Student: How does an antibody grip a surface where greasy side chains lie among charged ones? My target is a GST N-terminal domain-containing protein from Neoptera.

Target sequence: MGVILYYVPEGPPSLAVMMALKHFQIDYKLVEVDFPKGEHLEEEYEKMNPQKEIPTLDDNGFFLSESTAILQYLADEYKKDDPIYPNEAKKRAVVNHRLAFNVASYYARIADYAIT

Starting Fv, numbered sequentially along each chain: VH: EVQLVESGGGLVQPGGSLRLSCAASGYTISKRANNWVRQAPGKGLEWVGMIRDDYGLIRYNQKFKDRFTISVDKSKNTLYLQMNSLRAEDTAVYYCAREFNERFSVSFDYWGQGTLVTVSS VL: DIQMTQSPSSLSASVGDRVTITCRASKTVRSFLAWYQQKPGKAPKLLIYSASRLQSGVPSRFSGSGSGTDFTLTISSLQPEDFATYYCQQGFSTALTFGQGTKVEIK

Predicted structure:
């Protein structure tokens, strides 16, 4: 079965994970969270994401939050040694450094790679 | 108010093609997941597929994957189902339905009236 | 695909009766379960979403329960307008599926 992404429309972290799912050719389902109505604050969501933040990945009962952690997990689990998140230590360290300082540039790299 | 109106059904010969339309009003069709569901005479409901157009997400019931194509025309706010290589068992009423997104549900809150497709020689 | 099996396939009941319909999934669908009512010649109407939540405008005599694989739709006091066919639908997998339906007829 595919993964579920709990997301908000037009949220940059949600869009980045969605682009990664497309790039890695992962079978996925989108479940929208109504942020204005506070669905992310409800007990049902809190069970999956105790920090009550969006997005949350659900990989067959493995719940993972934080968009950067999700991106790293998807790369490692589904498409190991992809240029977006390589296995070679020095190359991976450069990617991890970019994620630590400027998440927006890493998301842009994912978008550029997925478009090509 | 939300409305969905299917059209384009009719009689077609086996092996033929037919394009169904679903005109939406009261919401922007490309910003919601929209589905095709069919019902053969005297039978139950069968999901055909879905499209979430703004994200380019399309899913098909594997049974129809190579014969049926779902698309959206944003300018007409219209959902389409292109059916090719039609068979007698494709005879059904075809509904379009809008996904209801409350409380993490994946259900259908608005349906059209349906359009009948009859595949017969 | 996740198979949805309804029980019973049909039933006869009188106005005022309590009616219970079950739906069983071949794999967990968590709470991604909806119930629909369909009358002859009409499109289905959403009754229950997320296993137990009542859709706006649906009478409170309808209720849903369950999670995982076993689900129940209950009509607490059957009314004349409730004679119809009822379907469950799972929304958990990427391939959505319906139960085969349960026809509720007047006795």
């Amino acid at each position: 079965m595919g993964v579920i992404l709990y997301y908000v429309p037009e949220g940059p972290p949600s869009l980045a994970v969605m682009m990664a799912l497309k790039h890695f050719q992962i079978d996925y389902k989108l479940v929208e969270v109504d942020f204005p109505k506070g669905e992310h604050l409800e007990e049902e969501y809190e069970k999956m994401n105790p920090q009550k933040e969006i997005p949350t990945l659900d990989d067959n009962g493995f719940f993972l939050s934080e968009s950067t952690a999700i991106l790293q997990y998807l790369a490692d689990e589904y498409k190991k040694d992809d240029p977006i998140y390589p296995n070679e230590a020095k190359k991976r360290a450069v990617v991890n450094h970019r994620l630590a300082f400027n998440v927006a540039s890493y998301y842009a790299r994912i978008a550029d790679y997925a478009i090509t | 108010e939300v409305q969905l109106v299917e059209s384009g059904g009719g009689l077609v010969q086996p092996g033929g093609s037919l394009r169904l339309s679903c005109a939406a009003s009261g919401y922007t069709i490309s910003k919601r997941a929209n589905n095709w569901v069919r019902q053969a005479p005297g039978k139950g409901l069968e999901w055909v597929g879905m499209i979430r157009d703004d994200y380019g997400l399309i899913r098909y019931n594997q049974k129809f994957k190579d014969r049926f194509t779902i698309s959206v025309d944003k300018s007409k706010n219209t959902l389409y189902l292109q059916m090719n290589s039609l068979r007698a068992e494709d005879t059904a009423v075809y509904y379009c339905a809008r996904e209801f997104n409350e409380r993490f549900s994946v259900s259908f809150d608005y349906w059209g009236q349906g359009t009948l497709v009859t595949v017969s020689s | 695909d996740i198979q949805m099996t309804q029980s019973p396939s049909s039933l006869s009941a009188s106005v005022g009766d309590r009616v219970t319909i079950t739906c069983r999934a071949s794999k967990t669908v968590r709470s991604f379960l909806a119930w629909y009512q369909q009358k002859p010649g009409k499109a289905p109407k959403l009754l229950i979403y997320s296993a137990s939540r009542l859709q706006s405008g649906v009478p409170s005599r309808f209720s849903g329960s369950g999670s995982g694989t076993d689900f129940t739709l209950t009509i607490s006091s059957l009314q004349p307008e409730d004679f119809a066919t009822y379907y469950c639908q799972q929304g958990f997998s990427t391939a959505l599926t319906f139960g085969q339906g349960t026809k509720v007829e007047i006795k």

Tutor: It must cover nonpolar patches, such as target L30 and V31, without stranding nearby charges, such as K29 and E42. Every structure and binding outcome here is computed, not measured.

Student: Take VH N101S/F104Y with VL G91L. N101 rests on target E32, F104 on a patch including Y6, V31 and Y45, and G91's backbone hydrogen-bonds to K29.

Tutor: This mutant is predicted to bind more tightly and becomes the parent sequence. S101 and Y104 hydrogen-bond to the backbones of target E32 and E39 respectively, Y104 also bonds to E42, and L91 keeps the K29 bond. The added hydroxyls probably suit this acidic edge, though no substitution is tested alone.

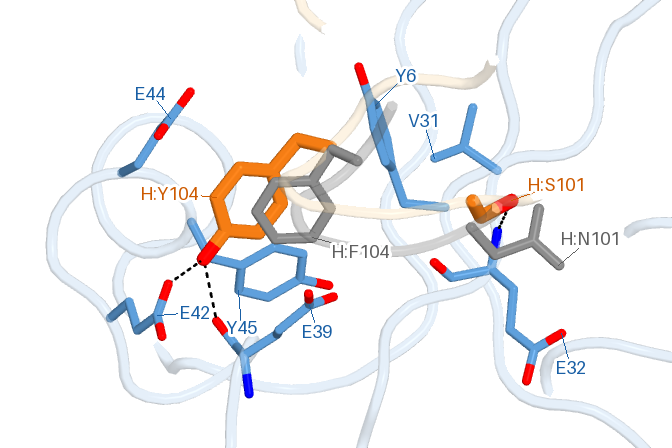
VH F104Y/N101S near target E32, E39 and E42, with old side chains gray, new ones orange and target residues blue. These views use one predicted model apiece and draw its polar contacts as dashes; some don't hold up in repeat predictions, and the text doesn't count them.

Student: What about VH R52W/R103K with VL L91A? R52 hydrogen-bonds to target Y7, R103 pairs with E42, and L91 holds K29 through its backbone.

Tutor: A large predicted loss. No reliable binding arrangement emerges, so contacts cannot identify the cause.

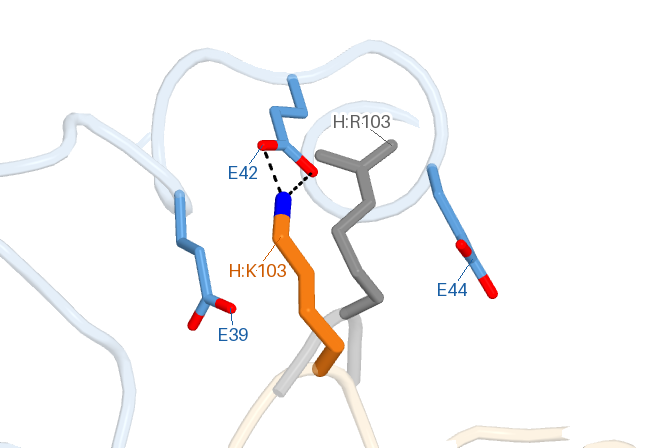
VH R103K beside target E39, E42 and E44.

Student: And VH K31R/R59I/V106L? K31 has no steady partner, R59 salt-bridges target D27, and V106 grazes K29 through V31.

Tutor: Predicted affinity is essentially unchanged, so the parent sequence stays. R31 brushes target E10, I59 rests on D27, and L106 lies against K29 and V31. Added packing may offset the lost polar bonds.

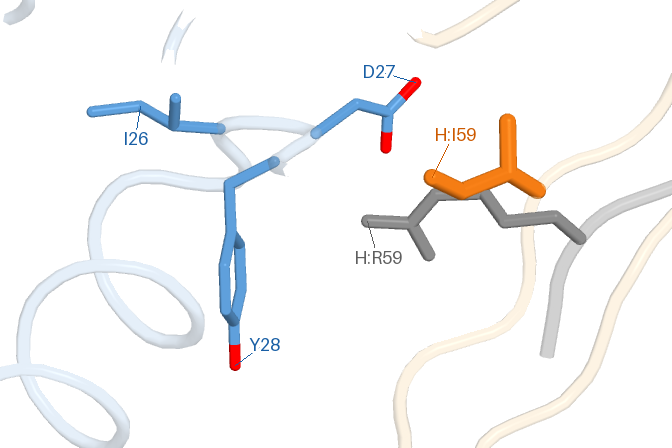
VH R59I beside target D27 and Y28.

Student: VH R52F/S105T alters the partner of target Y7 and a serine skimming V31. What happens?

Tutor: The modelled interaction gets stronger, and both carry forward. F52 trades the Y7 hydrogen bond for packing on target L30, while T105 still only skims V31. A ring against leucine plausibly buries nonpolar surface, but the threonine may contribute too.

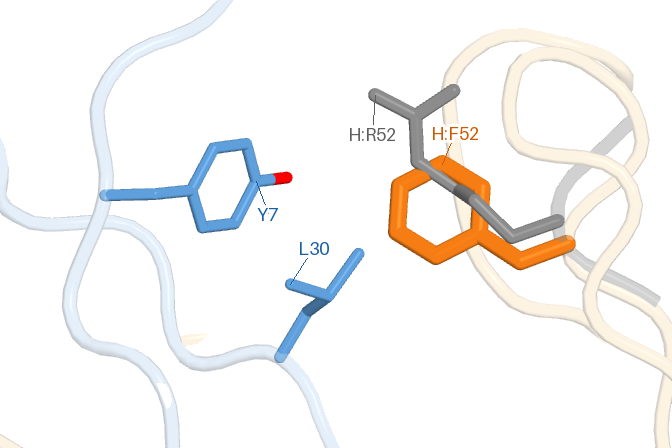
VH R52F with target Y7 and L30.

Student: Then VH Y104W/T105S? Y104 bonds to target E39 and E42 and leans on Y45 and M48; T105 sits lightly by V31.

Tutor: Predicted affinity decreases. W104 hydrogen-bonds to target E44 instead and loses M48, while S105 still grazes V31. VL R30 also loses a bond to target Y6. The larger ring may fit less well, although the serine could share responsibility.

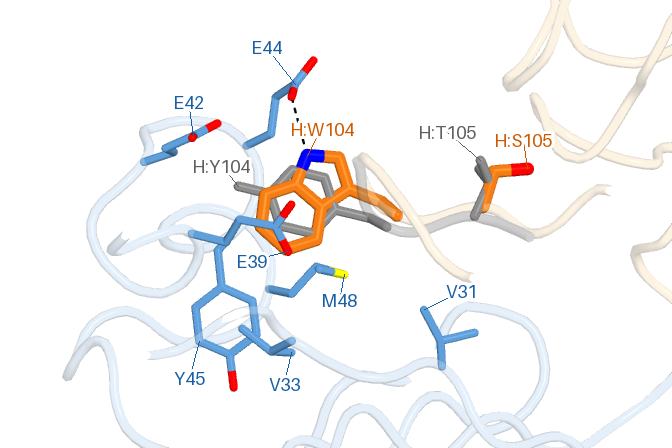
VH Y104W/T105S among target V31, E44, Y45 and M48.

Student: Consider VH G56Y/Y104F with VL L91Y. G56 brushes target K22, Y104 bonds to E39 and E42, and L91 to K29.

Tutor: This is predicted to bind far more weakly, with no dependable docked structure. The added rings at VH 56 and VL 91 might crowd the interface, but that is conjecture.

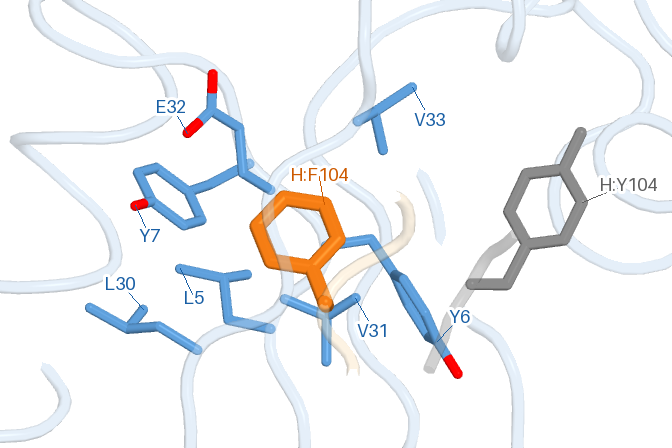
VH Y104F overlaid on the parent sequence's pose, near target Y6 and V31.

Student: How about VH F52L/T105I with VL L91E? The old residues cover target L30, skim V31 and bond to K29, respectively.

Tutor: Predicted affinity falls sharply. Glutamate near a lysine sounds attractive, but the model settles on no trustworthy complex, leaving the loss unexplained.

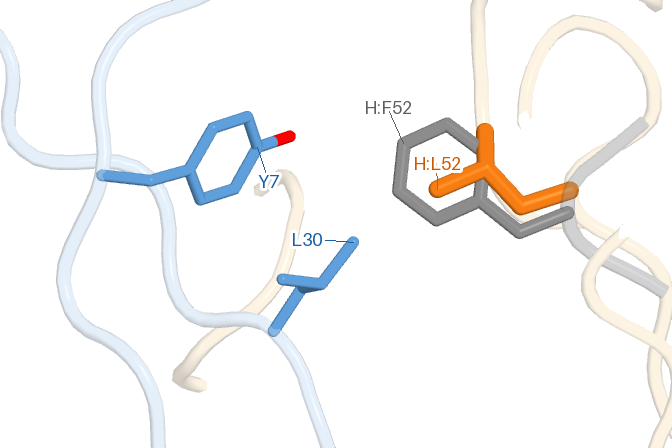
VH F52L overlaid on the parent sequence's pose, beside target Y7 and L30.

Student: And VH F52L/G56Q with VL R30S? F52 covers target L30, G56 grazes K22, and R30 hydrogen-bonds to Y6 and salt-bridges D58.

Tutor: The predicted loss is large, and the placement uncertain. Serine cannot replace arginine's charge or reach, though F52L, shared with the previous mutant, is also suspect.

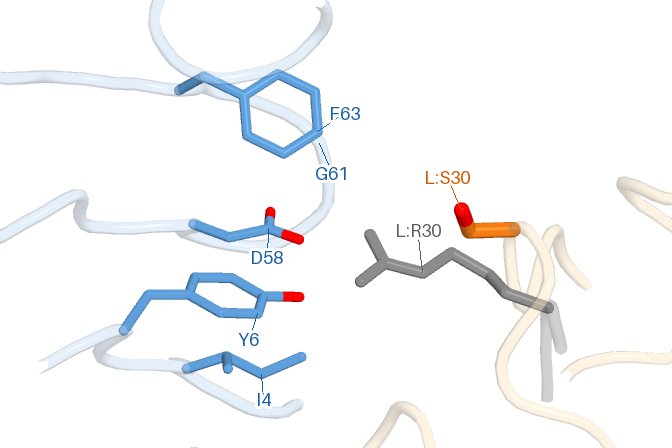
VL R30S near target Y6, D58 and F63.

Student: What of VH G56D/L57Q with VL S31N? G56 is near target K22, L57 rests on Y28, and S31 has no stable contact.

Tutor: A predicted gain, making this the parent sequence. Q57 hydrogen-bonds to the backbone of target Y28, so an amide may suit that spot better than leucine. D56 and N31 only brush target K22 and E44, respectively.

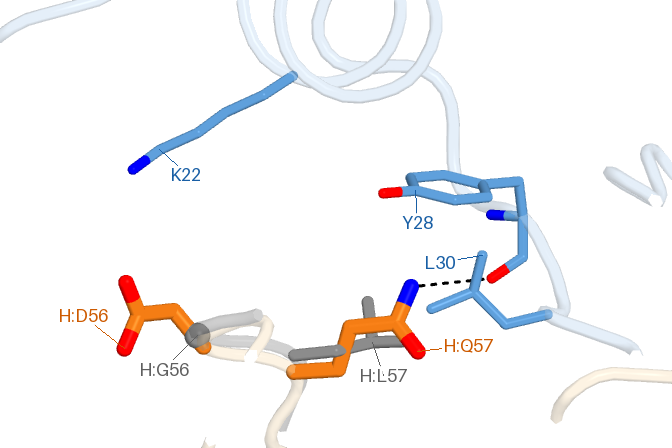
VH L57Q/G56D with target K22, Y28 and L30.

Student: Suppose VH R32I/V106Y with VL R30K. R32 pairs with target E32, V106 grazes K29 through V31, and R30 holds Y6 and D58.

Tutor: The modelled interaction gets much weaker. I32 loses its partner, and K30 keeps target D58 but drops Y6. Y106 bonds to target K29, yet VL L91 and VH S101 lose their hydrogen bonds. The tyrosine may displace its neighbours, compounding the loss of the arginines.

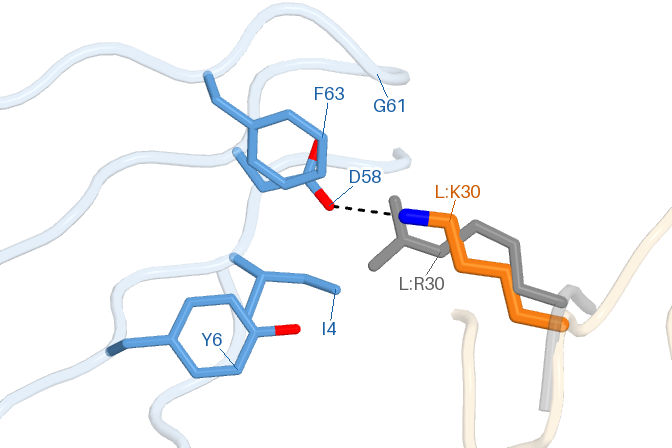
VL R30K near target Y6 and D58.

Student: What about VH V106T with VL F92Y/L96D? V106 skims the same stretch, F92 rests on target I4, and L96 just reaches K29.

Tutor: Predicted affinity increases, and all three join the parent sequence. Y92 keeps target I4 while hydrogen-bonding to D58 and the G61 backbone. D96 salt-bridges target K29, and T106 remains a light contact. These new polar pairings probably outweigh VH R59 losing target D27 and approaching the like-charged K29.

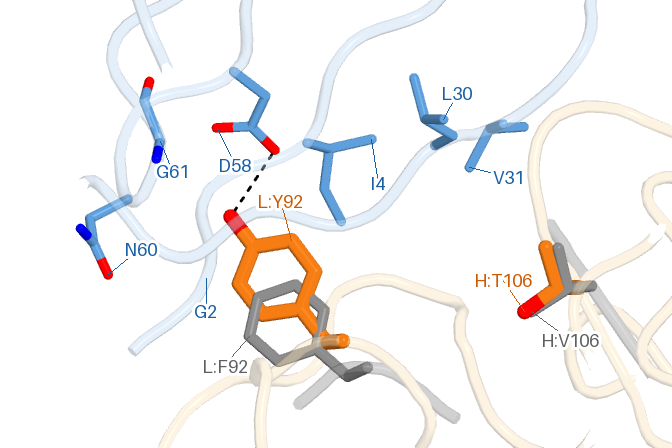
VL F92Y and VH V106T near target I4, V31, D58 and G61.

Student: And VH R103Q/T105F? R103 pairs with target E42 and bonds to E39 through its own backbone; T105 grazes V31.

Tutor: It is predicted to bind much more weakly. Q103 keeps only the backbone bond, and F105 leans on target E44. Salt bridges from VH R32 to target E32 and VH E99 to target K29 also vanish, suggesting that the bulky ring shifts the loop.

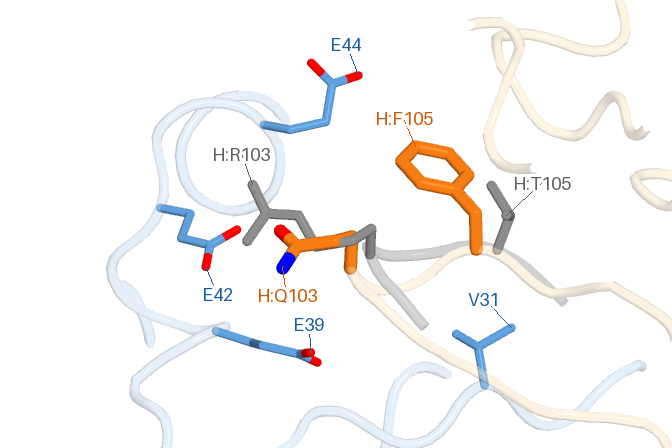
VH R103Q/T105F with target V31, E39, E42 and E44.

Student: How does VH Y55P/Q57R/E99L fare? Y55 covers target Y7, M18 and L30, Q57 bonds to Y28, and E99 pairs with K29.

Tutor: Predicted affinity drops steeply, with no credible complex to inspect. Removing the lysine's partner or constraining CDR-H2 with proline could each be responsible.

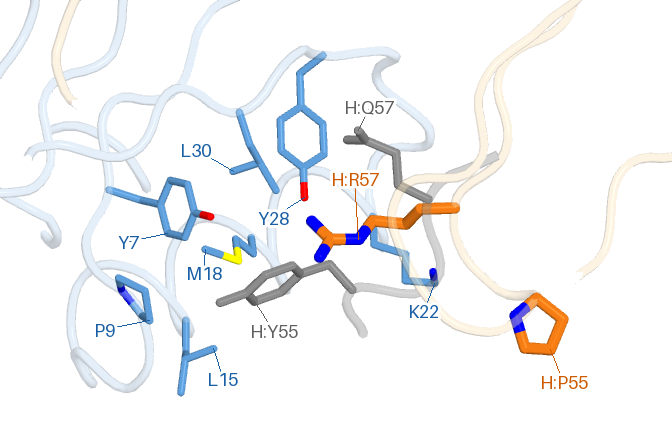
VH Y55P/Q57R overlaid on the parent sequence's pose, near target M18, Y28 and L30.

Student: Take VH F100V/R103G/Y104F. F100 has no lasting contact, while R103 and Y104 both engage target E39 and E42.

Tutor: The modelled interaction holds about steady, and the parent sequence stays. V100 remains unengaged, G103 scarcely meets the target, and F104 still covers Y45 and M48. So neither the arginine nor the hydroxyl looks essential here, which points more toward T105F in the R103Q mutant.

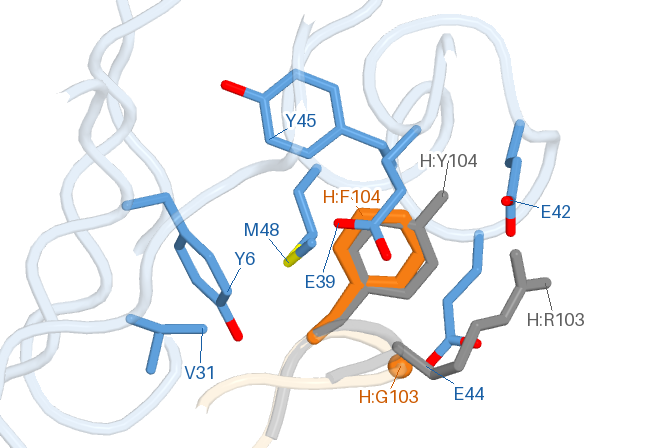
VH Y104F/R103G among target E39, E42, Y45 and M48.

Student: And VH R103Y/Y104E with VL D96Y? The VH pair contacts target E39 and E42, and D96 salt-bridges K29.

Tutor: A heavy predicted loss follows. Y103 rests on target L41, E104 retains only Y45, and Y96 replaces the K29 salt bridge with a hydrogen bond and packing. Glutamate at 104 probably suffers both from losing the ring and from its acidic neighbours.

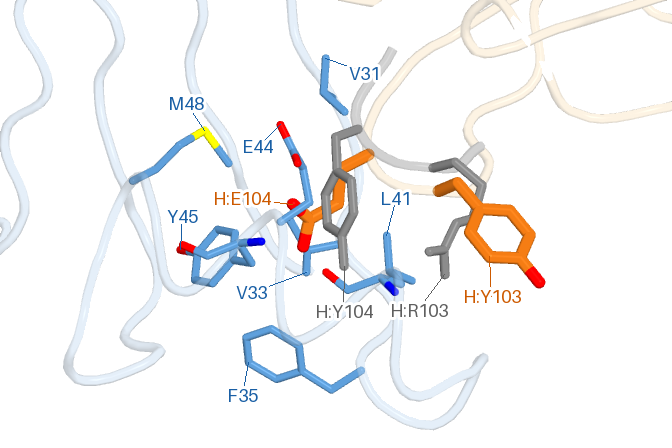
VH Y104E/R103Y near target L41, E44 and Y45.

Student: What about VH Y55Q/D56S/S101P? Y55 covers target Y7, M18 and L30, D56 brushes K22, and S101 bonds to E32's backbone.

Tutor: Predicted affinity hardly moves, so these are not kept. Q55 retains target L30 and gains a backbone hydrogen bond to K22, perhaps compensating for lost packing. S56 still brushes that lysine, and P101 touches target E32 without bonding.

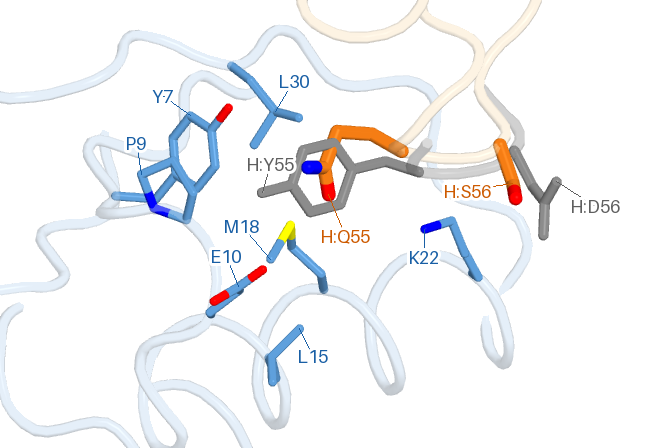
VH Y55Q/D56S near target M18, K22 and L30.

Student: Which design comes out best overall?

Tutor: The one combining VH R52F/G56D/L57Q/N101S/F104Y/S105T/V106T with VL S31N/G91L/F92Y/L96D. It is predicted to bind far more tightly than the start, with a confidently modelled interface.

Final sequence: VH: EVQLVESGGGLVQPGGSLRLSCAASGYTISKRANNWVRQAPGKGLEWVGMIFDDYDQIRYNQKFKDRFTISVDKSKNTLYLQMNSLRAEDTAVYYCAREFSERYTTSFDYWGQGTLVTVSS VL: DIQMTQSPSSLSASVGDRVTITCRASKTVRNFLAWYQQKPGKAPKLLIYSASRLQSGVPSRFSGSGSGTDFTLTISSLQPEDFATYYCQQLYSTADTFGQGTKVEIK

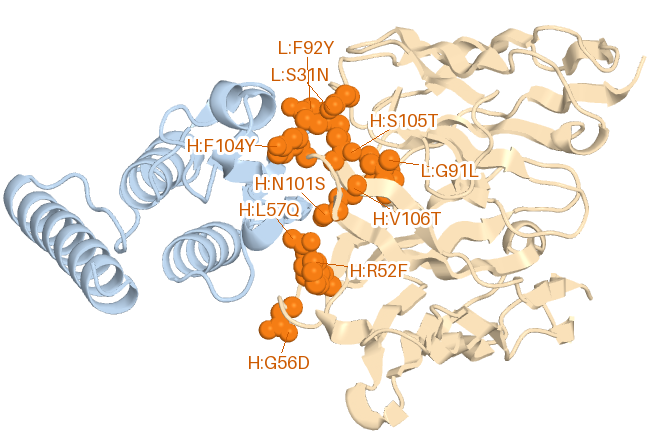
The whole final complex, with the target pale blue, the binder pale orange and changed side chains as orange spheres.

Student: What does this target want from a binder?

Tutor: The predictions favor rings on its nonpolar patches: phenylalanine at VH 52 on target L30, tyrosine or phenylalanine at VH 104 on Y45 and M48, and tyrosine at VL 92 on I4, with its hydroxyl reaching D58. They favor matched charges too: VH E99 and VL D96 around target K29, VH R32 at E32, and VL R30 at D58. Glutamine at VH 57 supplies a bond to the target backbone.

VH 55, 59, 101 and 103 tolerate some change. The predictions discourage an acid or tryptophan at VH 104, bulky rings at VH 105 or 106, and breaking those charge pairs. Since substitutions always come in groups, each single-position preference remains an inference.